User: What chemical problem does this site pose for a binder?

Advisor: The target is a four-helix bundle protein from Bacillota, and the site is a largely helical surface where glutamates and lysines lie among a few hydrophobic side chains. A binder must cover the greasy spots while giving partners to the charges it shields from water. All structures and binding effects here are predictions from modelled interfaces, not measurements.

User: The binder is a nanobody, numbered sequentially along its chain rather than by an antibody scheme.

Target: MSESLVIKDFRTLKVWQKANALEQEIGELVKGFPSHEQYRLTDQLIRASRSIGANIAEGNTQLFVKRELFHANSALGSAGECRNHLLTAYQNDYINREQYDAFDKKLIEIIKMLFGYIKVLKSNSDNESDAATNW

Starting nanobody: DVQLQASGGGSVQAGGSLRLSCVASQNISSFATVGWYRQVPGSQRERVALIIVSSPYYAGSVEGRFTISRDNAKNSIYLQMNNLKPEDSAVYYCRAIDGRIYWGQGTQVTVSS

The two are predicted to dock like this:
Amino acid sequence: MSESLVIKDFRTLKVWQKANALEQEIGELVKGFPSHEQYRLTDQLIRASRSIGANIAEGNTQLFVKRELFHANSALGSAGECRNHLLTAYQNDYINREQYDAFDKKLIEIIKMLFGYIKVLKSNSDNESDAATNW
Amino acid sequence: DVQLQASGGGSVQAGGSLRLSCVASQNISSFATVGWYRQVPGSQRERVALIIVSSPYYAGSVEGRFTISRDNAKNSIYLQMNNLKPEDSAVYYCRAIDGRIYWGQGTQVTVSS
Repeated sequence: MSESLVIKDFRTLKVWQKANALEQEIGELVKGFPSHEQYRLTDQLIRASRSIGANIAEGNTQLFVKRELFHANSALGSAGECRNHLLTAYQNDYINREQYDAFDKKLIEIIKMLFGYIKVLKSNSDNESDAATNW
Repeated sequence: DVQLQASGGGSVQAGGSLRLSCVASQNISSFATVGWYRQVPGSQRERVALIIVSSPYYAGSVEGRFTISRDNAKNSIYLQMNNLKPEDSAVYYCRAIDGRIYWGQGTQVTVSS
């Protein structure tokens, strides 16, 4: 059966909600970084954290599952980048061990949710690839 | 589905003290980020004080005068405000973040000179 087009609301996705909340927390966390990092580590971490939710939202609006997969994988990459910058912040003593562990755990949770999401998309991509081939 | 209820505002003279309380409807021990914001009419909400995991952070204008704390057993976040100044007059809001962002209702603080 063919499905009708609908406007999806990415705000209902749990992974997006967690990414959005993390973005807000990172926005507060970086305010404690030294001013010489404002256009360096601070900017990089803000951008990486914002990119997680942005890529999820962009992918969720796609009509083609292969495009959705691309953006979901990009969100995964942004989460990895975020983990790297948090580690850098910890190694420079801008955040303490408890803060680093807590935020890294949140990012690991988001990554695990993205794995499950991508797994579902790969299954749908196989089905849609068969349907798209018959176009 | 977490509700935050702020209280403890009131009117005081400059140099006085107030203690704000924010009680959550559910356990908050998992909340990594909790804090207090304030708003003067016509302005954006501004950060006053927050705890990120175990570390407190303060706006420069309140550092040394305000102390944020949390009591996870009571599901509560506190703001002890000492040596209050007229520019501290605002509506104060509590905020907590854990997978979602929750805001409390405001409590008015009025400091007269």

What is the expected affinity change for A32T, in CDR1?

Advisor: An increase, so A32T enters the parent sequence, the best design so far. Ala32 only grazes the target's Glu25 and Lys106. Threonine hydrogen-bonds to both and rests against Lys106, probably because a hydroxyl can donate to a carboxylate while accepting from an amine.

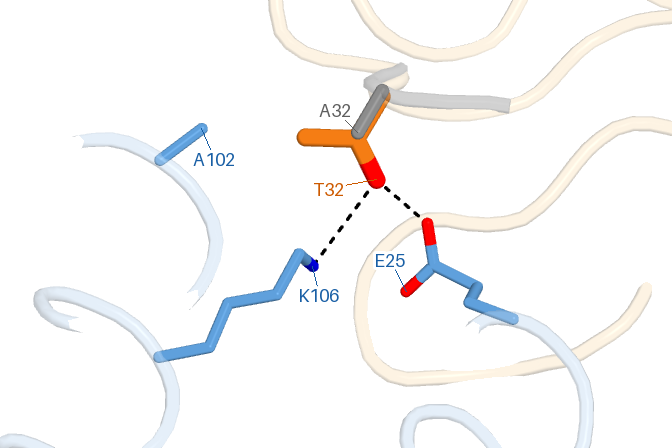
A32T near the target's Glu25, Ala102 and Lys106, with the old side chain gray, the new one orange and target residues blue. Only one of the repeated predictions is pictured each time, with dashes for its possible hydrogen bonds; the text follows the consensus of the predictions, so the two can differ.

User: Does D98Y, in CDR3, strengthen or weaken the complex?

Advisor: It is predicted to weaken it greatly, leaving no reliable binding mode. Asp98 makes only slight contact with the target's Lys106, so contacts explain little. Losing a negative charge near that lysine, or adding a bulky ring, may be responsible.

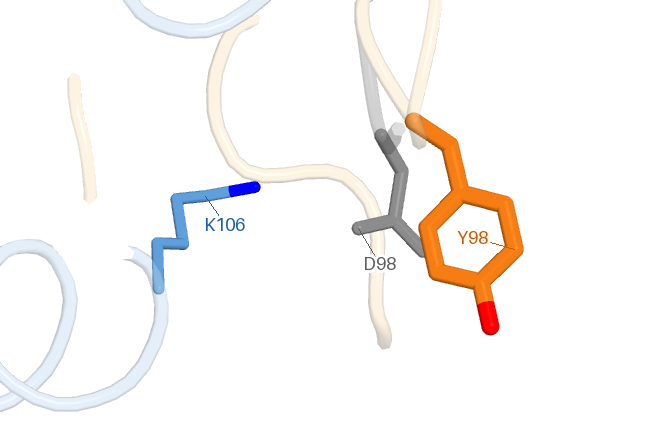
D98Y laid onto the parent's pose, with the target's Lys106.

User: Quick question: does T32S make the nanobody bind better?

Advisor: No, predicted binding stays about the same, and threonine remains. Serine keeps the hydrogen bonds to the target's Glu25 and Lys106 but loses the packing against Lys106. That suggests the hydroxyl matters more than the methyl.

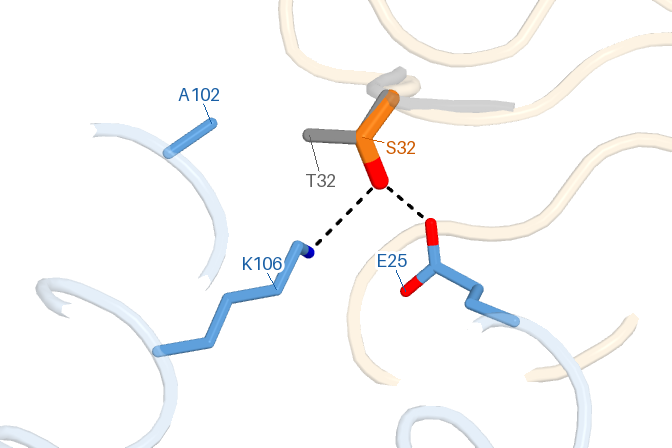
T32S with the target's Glu25, Ala102 and Lys106.

User: Is the G99N variant, in CDR3, a poorer binder than the parent sequence?

Advisor: No, it is a better one in the prediction, and the replacement is kept. Gly99 merely brushes the target's Gln17, Lys18, Ala21 and Lys106. Asparagine lies against Lys18 and hydrogen-bonds to it, while the backbone of the binder's Asp98 gains a hydrogen bond to Lys106. Replacing flexible glycine may also steady the loop.

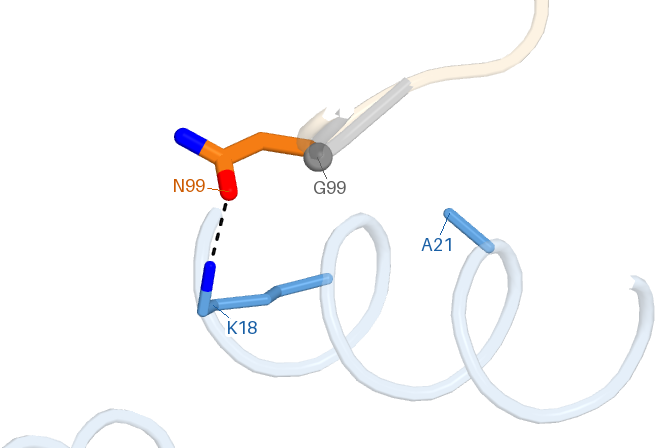
G99N with the target's Lys18 and Ala21.

User: I only want replacements that improve binding. Do T33S, L50V and D98N together qualify?

Advisor: They don't; expected binding falls sharply, and the complex can't be modelled with confidence. In the parent, Thr33 touches and hydrogen-bonds to the target's Glu25, Leu50 in CDR2 leans on Glu28, and Asp98's backbone bonds to Lys106. Two side chains shrink and a charge disappears, so the blame can't be assigned.

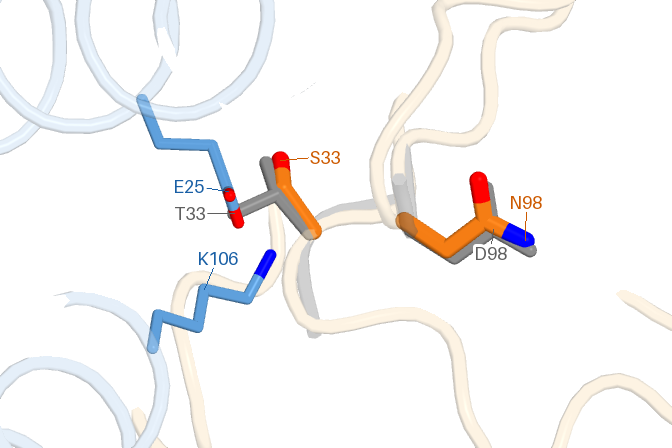
T33S and D98N laid onto the parent's pose, with the target's Glu25 and Lys106.

User: What affinity change is expected from R95L, D98L and I101L, all in CDR3?

Advisor: A large decrease, with no dependable pose. Leucine can't reproduce Arg95's salt bridge to the target's Glu28, removes Asp98's charge, and reshapes the side chain that Ile101 sets against the target's Ala21 and Gln24. Trading charges for hydrocarbon plausibly suits this polar surface badly, though no replacement is isolated.

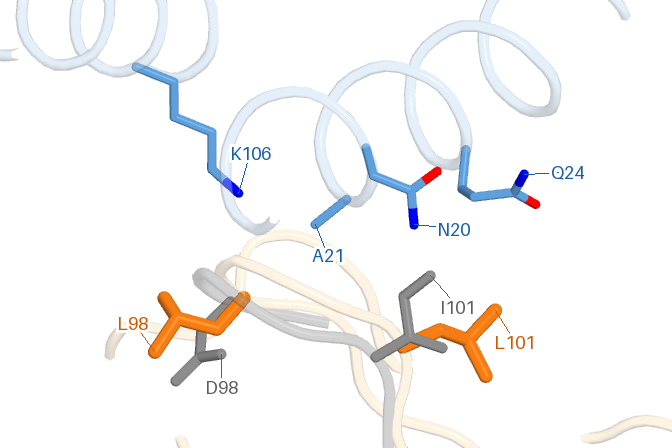
I101L and D98L laid onto the parent's pose, with the target's Asn20, Ala21, Gln24 and Lys106.

User: Does S55H, in CDR2, strengthen or weaken the complex?

Advisor: Neither, by the prediction, so serine stays. Ser55 hydrogen-bonds to the target's Asn96, whereas histidine only skims Asn96 and Gln99. That bond appears dispensable.

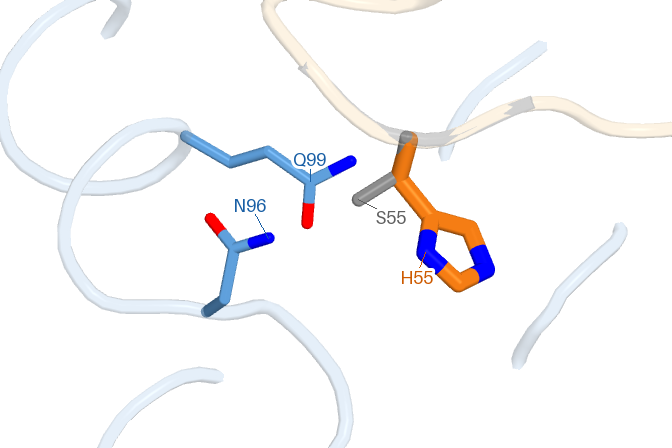
S55H with the target's Asn96 and Gln99.

User: Does I97L, in CDR3, make it bind better?

Advisor: No, it is predicted to bind worse. Ile97 fits against the target's Ala21 and Glu25, and leucine keeps only the Glu25 contact. The binder's Arg95 gains a hydrogen bond to Gln24 and its Asp98 a salt bridge to Lys106, without making up the difference. Isoleucine's branching probably fits better over the small alanine.

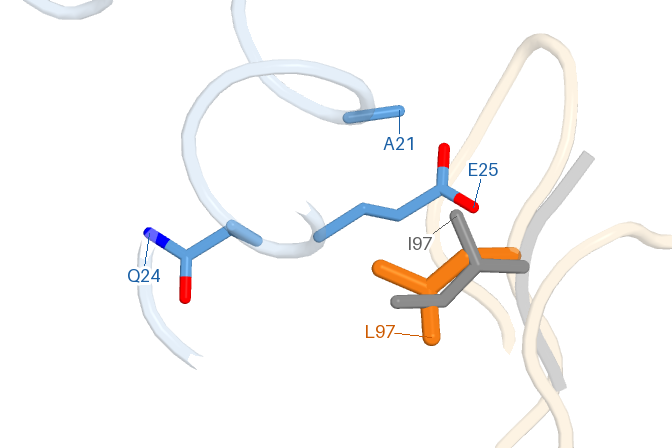
I97L with the target's Ala21, Gln24 and Glu25.

User: Is the Y57V variant, in CDR2, a poorer binder?

Advisor: No, it is computed to be about equivalent, and isn't adopted. Tyr57 hydrogen-bonds to the target's Gln99, while valine makes no lasting contact. The binder's Arg95 also loses its salt bridge to Glu28, but its Val53 gains contact with the target's Phe103, which may compensate.

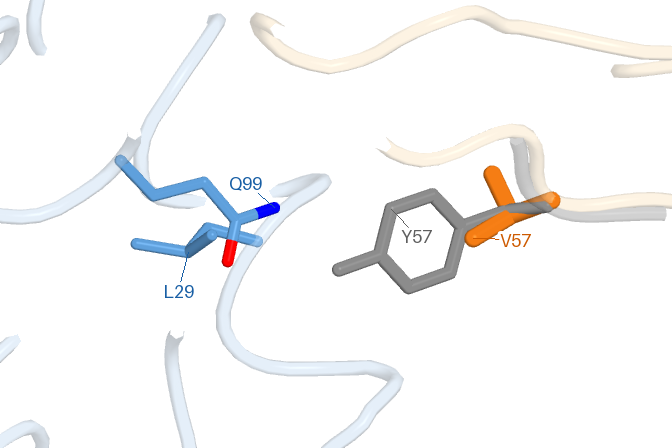
Y57V with the target's Leu29 and Gln99.

User: Do I52T, V53D and R100L together qualify as an improvement?

Advisor: They don't; predicted binding is far weaker, with no trustworthy arrangement of the complex. In CDR2, Ile52 covers the target's Glu28, Leu29 and Phe103 and bonds to Gln99 through its backbone, while Val53 meets Glu98, Gln99 and Ala102. Arg100 in CDR3 hardly reaches the target. Making a hydrophobic contact polar and placing a carboxylate beside Glu98 are both plausible causes.

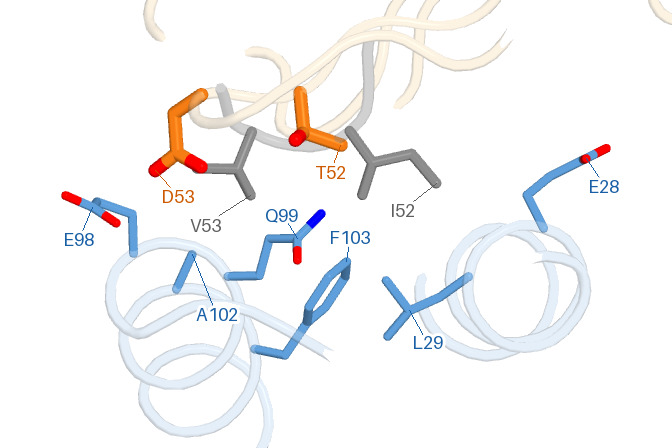
I52T and V53D laid onto the parent's pose, with the target's Glu28, Leu29, Glu98, Gln99, Ala102 and Phe103.

User: What is the expected affinity change for S54Y, in CDR2?

Advisor: None to speak of, so the parent stands. Ser54 lightly contacts the target's Asn96 and Glu98. Tyrosine settles against Glu98, but covering that charged side chain seems to earn little.

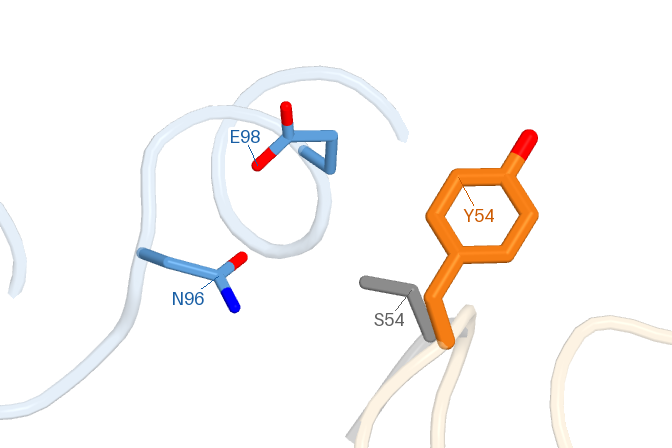
S54Y with the target's Asn96 and Glu98.

User: Does T32D strengthen or weaken the complex?

Advisor: It weakens it greatly in the prediction, and no convincing pose emerges. Thr32's hydroxyl serves both Glu25 and Lys106 on the target. Aspartate could pair with the lysine, but it can't donate a hydrogen bond to Glu25 and would probably repel it.

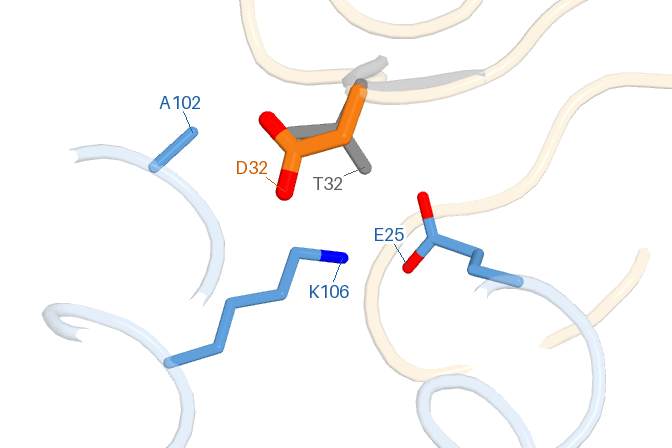
T32D laid onto the parent's pose, with the target's Glu25, Ala102 and Lys106.

User: Do S54V, D98Q and N99L make it bind better?

Advisor: No, modelled binding is much worse. Val54 gains contact with the target's Glu98, but Gln98 loses the backbone hydrogen bond to Lys106, and Leu99 touches Lys18 without asparagine's hydrogen bond. The binder's Ile101 also slips off Ala21. The lost polar contacts with the lysines are a likely cause, though the replacements aren't separated.

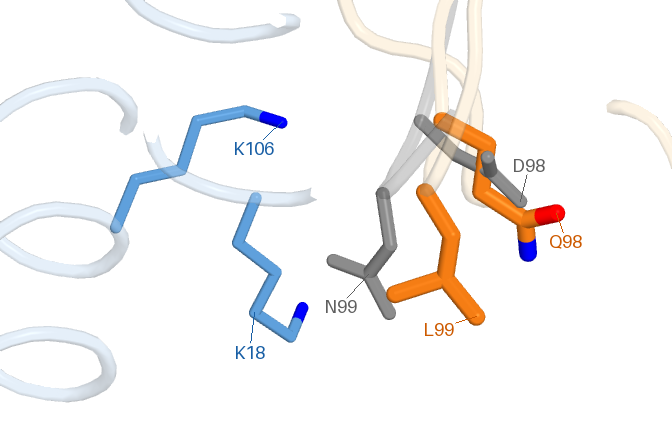
N99L and D98Q with the target's Lys18 and Lys106.

User: Is the variant with S29F, T32A and N99G a poorer binder?

Advisor: Yes, a far poorer one, as predicted. Position 29 in CDR1 has no stable target contact as either serine or phenylalanine. The other replacements undo the earlier gains: hydrogen bonds to the target's Glu25, Lys106 and Lys18 go, as does the binder's Ile101 contact with Ala21. Those reversals probably explain much of the drop.

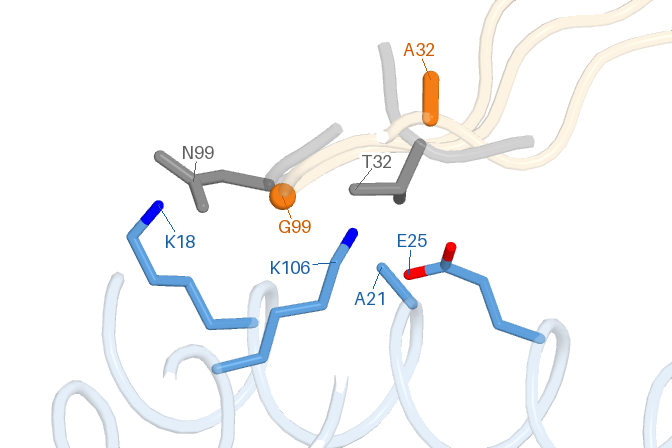
N99G and T32A with the target's Lys18, Ala21, Glu25 and Lys106.

User: Does T33K, in CDR1, qualify as an improvement?

Advisor: It doesn't; expected binding drops steeply, and the pose becomes uncertain. Thr33 sits against the target's Glu25 and hydrogen-bonds to it. Lysine offers a complementary charge, but is probably too long for this space.

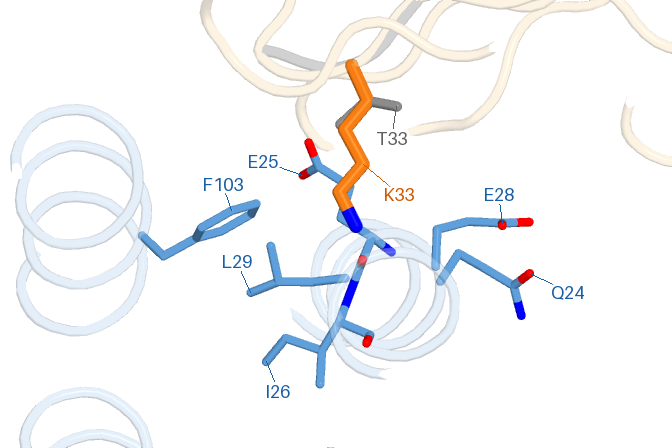
T33K laid onto the parent's pose, with the target's Gln24, Glu25, Ile26, Glu28, Leu29 and Phe103.

User: What affinity change is expected for L50K?

Advisor: A large decrease, without a credible binding mode. Leu50 rests against the target's Glu28, which already has the binder's Tyr37 and Arg95 as partners. Lysine may crowd them, or be repelled by the target's Lys31.

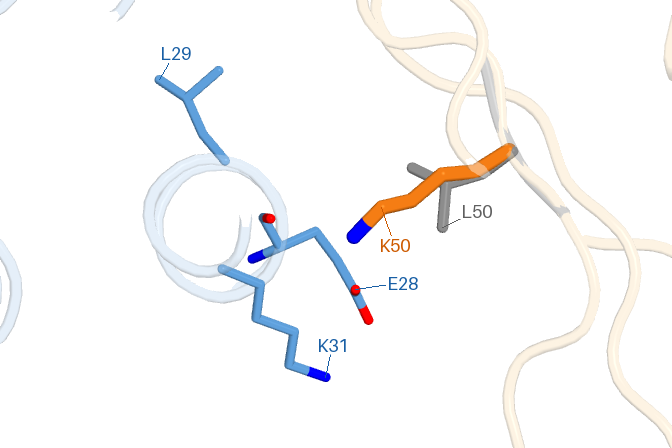
L50K laid onto the parent's pose, with the target's Glu28, Leu29 and Lys31.

User: Do T33N, S55N and I97L strengthen or weaken the complex?

Advisor: They are predicted to weaken it severely, leaving the docking unresolved. They alter Thr33's contact with the target's Glu25, Ser55's bond to Asn96 and Ile97's fit over Ala21 and Glu25. I97L alone costs less and position 55 tolerates histidine, so T33N is a suspect, though it isn't isolated.

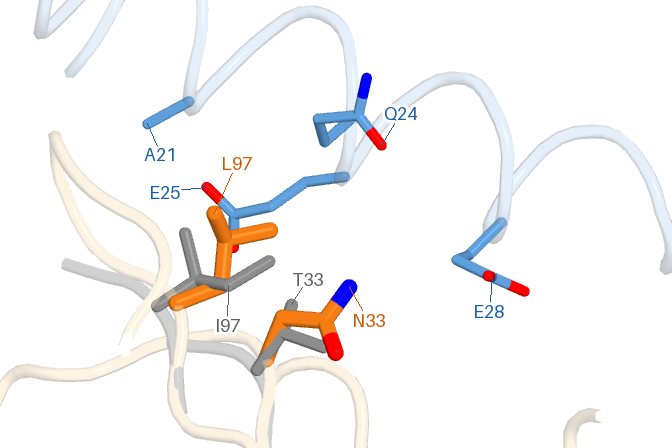
I97L and T33N laid onto the parent's pose, with the target's Ala21, Gln24, Glu25 and Glu28.

User: Do S55R, N99D and R100N make it bind better?

Advisor: Yes, predicted binding goes up, and all three are kept. Arg55 trades serine's bond to the target's Asn96 for packing against Gln99. Asp99 turns the hydrogen bond with Lys18 into a salt bridge, despite approaching the like-charged Glu109. Asn100, like the arginine, only grazes Gln17 and Ala21. Elsewhere, the binder's Arg47 engages Glu28's backbone and Lys31, and its Arg95 bonds to Gln24. The new salt bridge is a plausible contributor, but the credit belongs to the set.

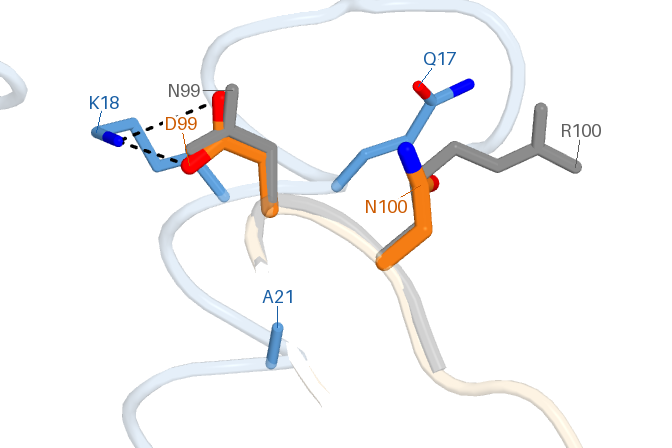
N99D and R100N with the target's Gln17, Lys18 and Ala21.

User: Which design is best overall, and what does this target want?

Advisor: The one from that step, which carries A32T, S55R, G99D and R100N relative to the start. It is predicted to bind far better than the starting nanobody, with a confidently modelled interface.

Final nanobody: DVQLQASGGGSVQAGGSLRLSCVASQNISSFTTVGWYRQVPGSQRERVALIIVSRPYYAGSVEGRFTISRDNAKNSIYLQMNNLKPEDSAVYYCRAIDDNIYWGQGTQVTVSS

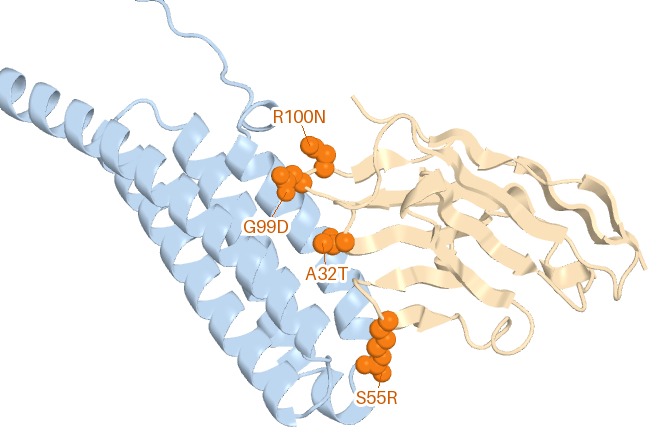
The whole final complex, with the target pale blue, the binder pale orange and side chains that differ from the start as orange spheres.

The predictions favor a small hydroxyl at binder position 32, bridging the target's Glu25 and Lys106, and asparagine or aspartate at 99, facing Lys18. They favor keeping Thr33 against Glu25, Leu50 against Glu28, Ile97 over Ala21 and Asp98 near Lys106. Ile52 and Val53 supply hydrophobic cover around the target's Leu29, Ala102 and Phe103, and Arg95 pairs with Glu28, although these three are changed only in combinations. Binder positions 54, 55 and 57 appear more forgiving.

The predictions disfavor aspartate at 32, tyrosine at 98, leucine at 97, and lysine at 33 or 50, even with target glutamates nearby. On this surface, a complementary charge seems to help only where the side chain also fits.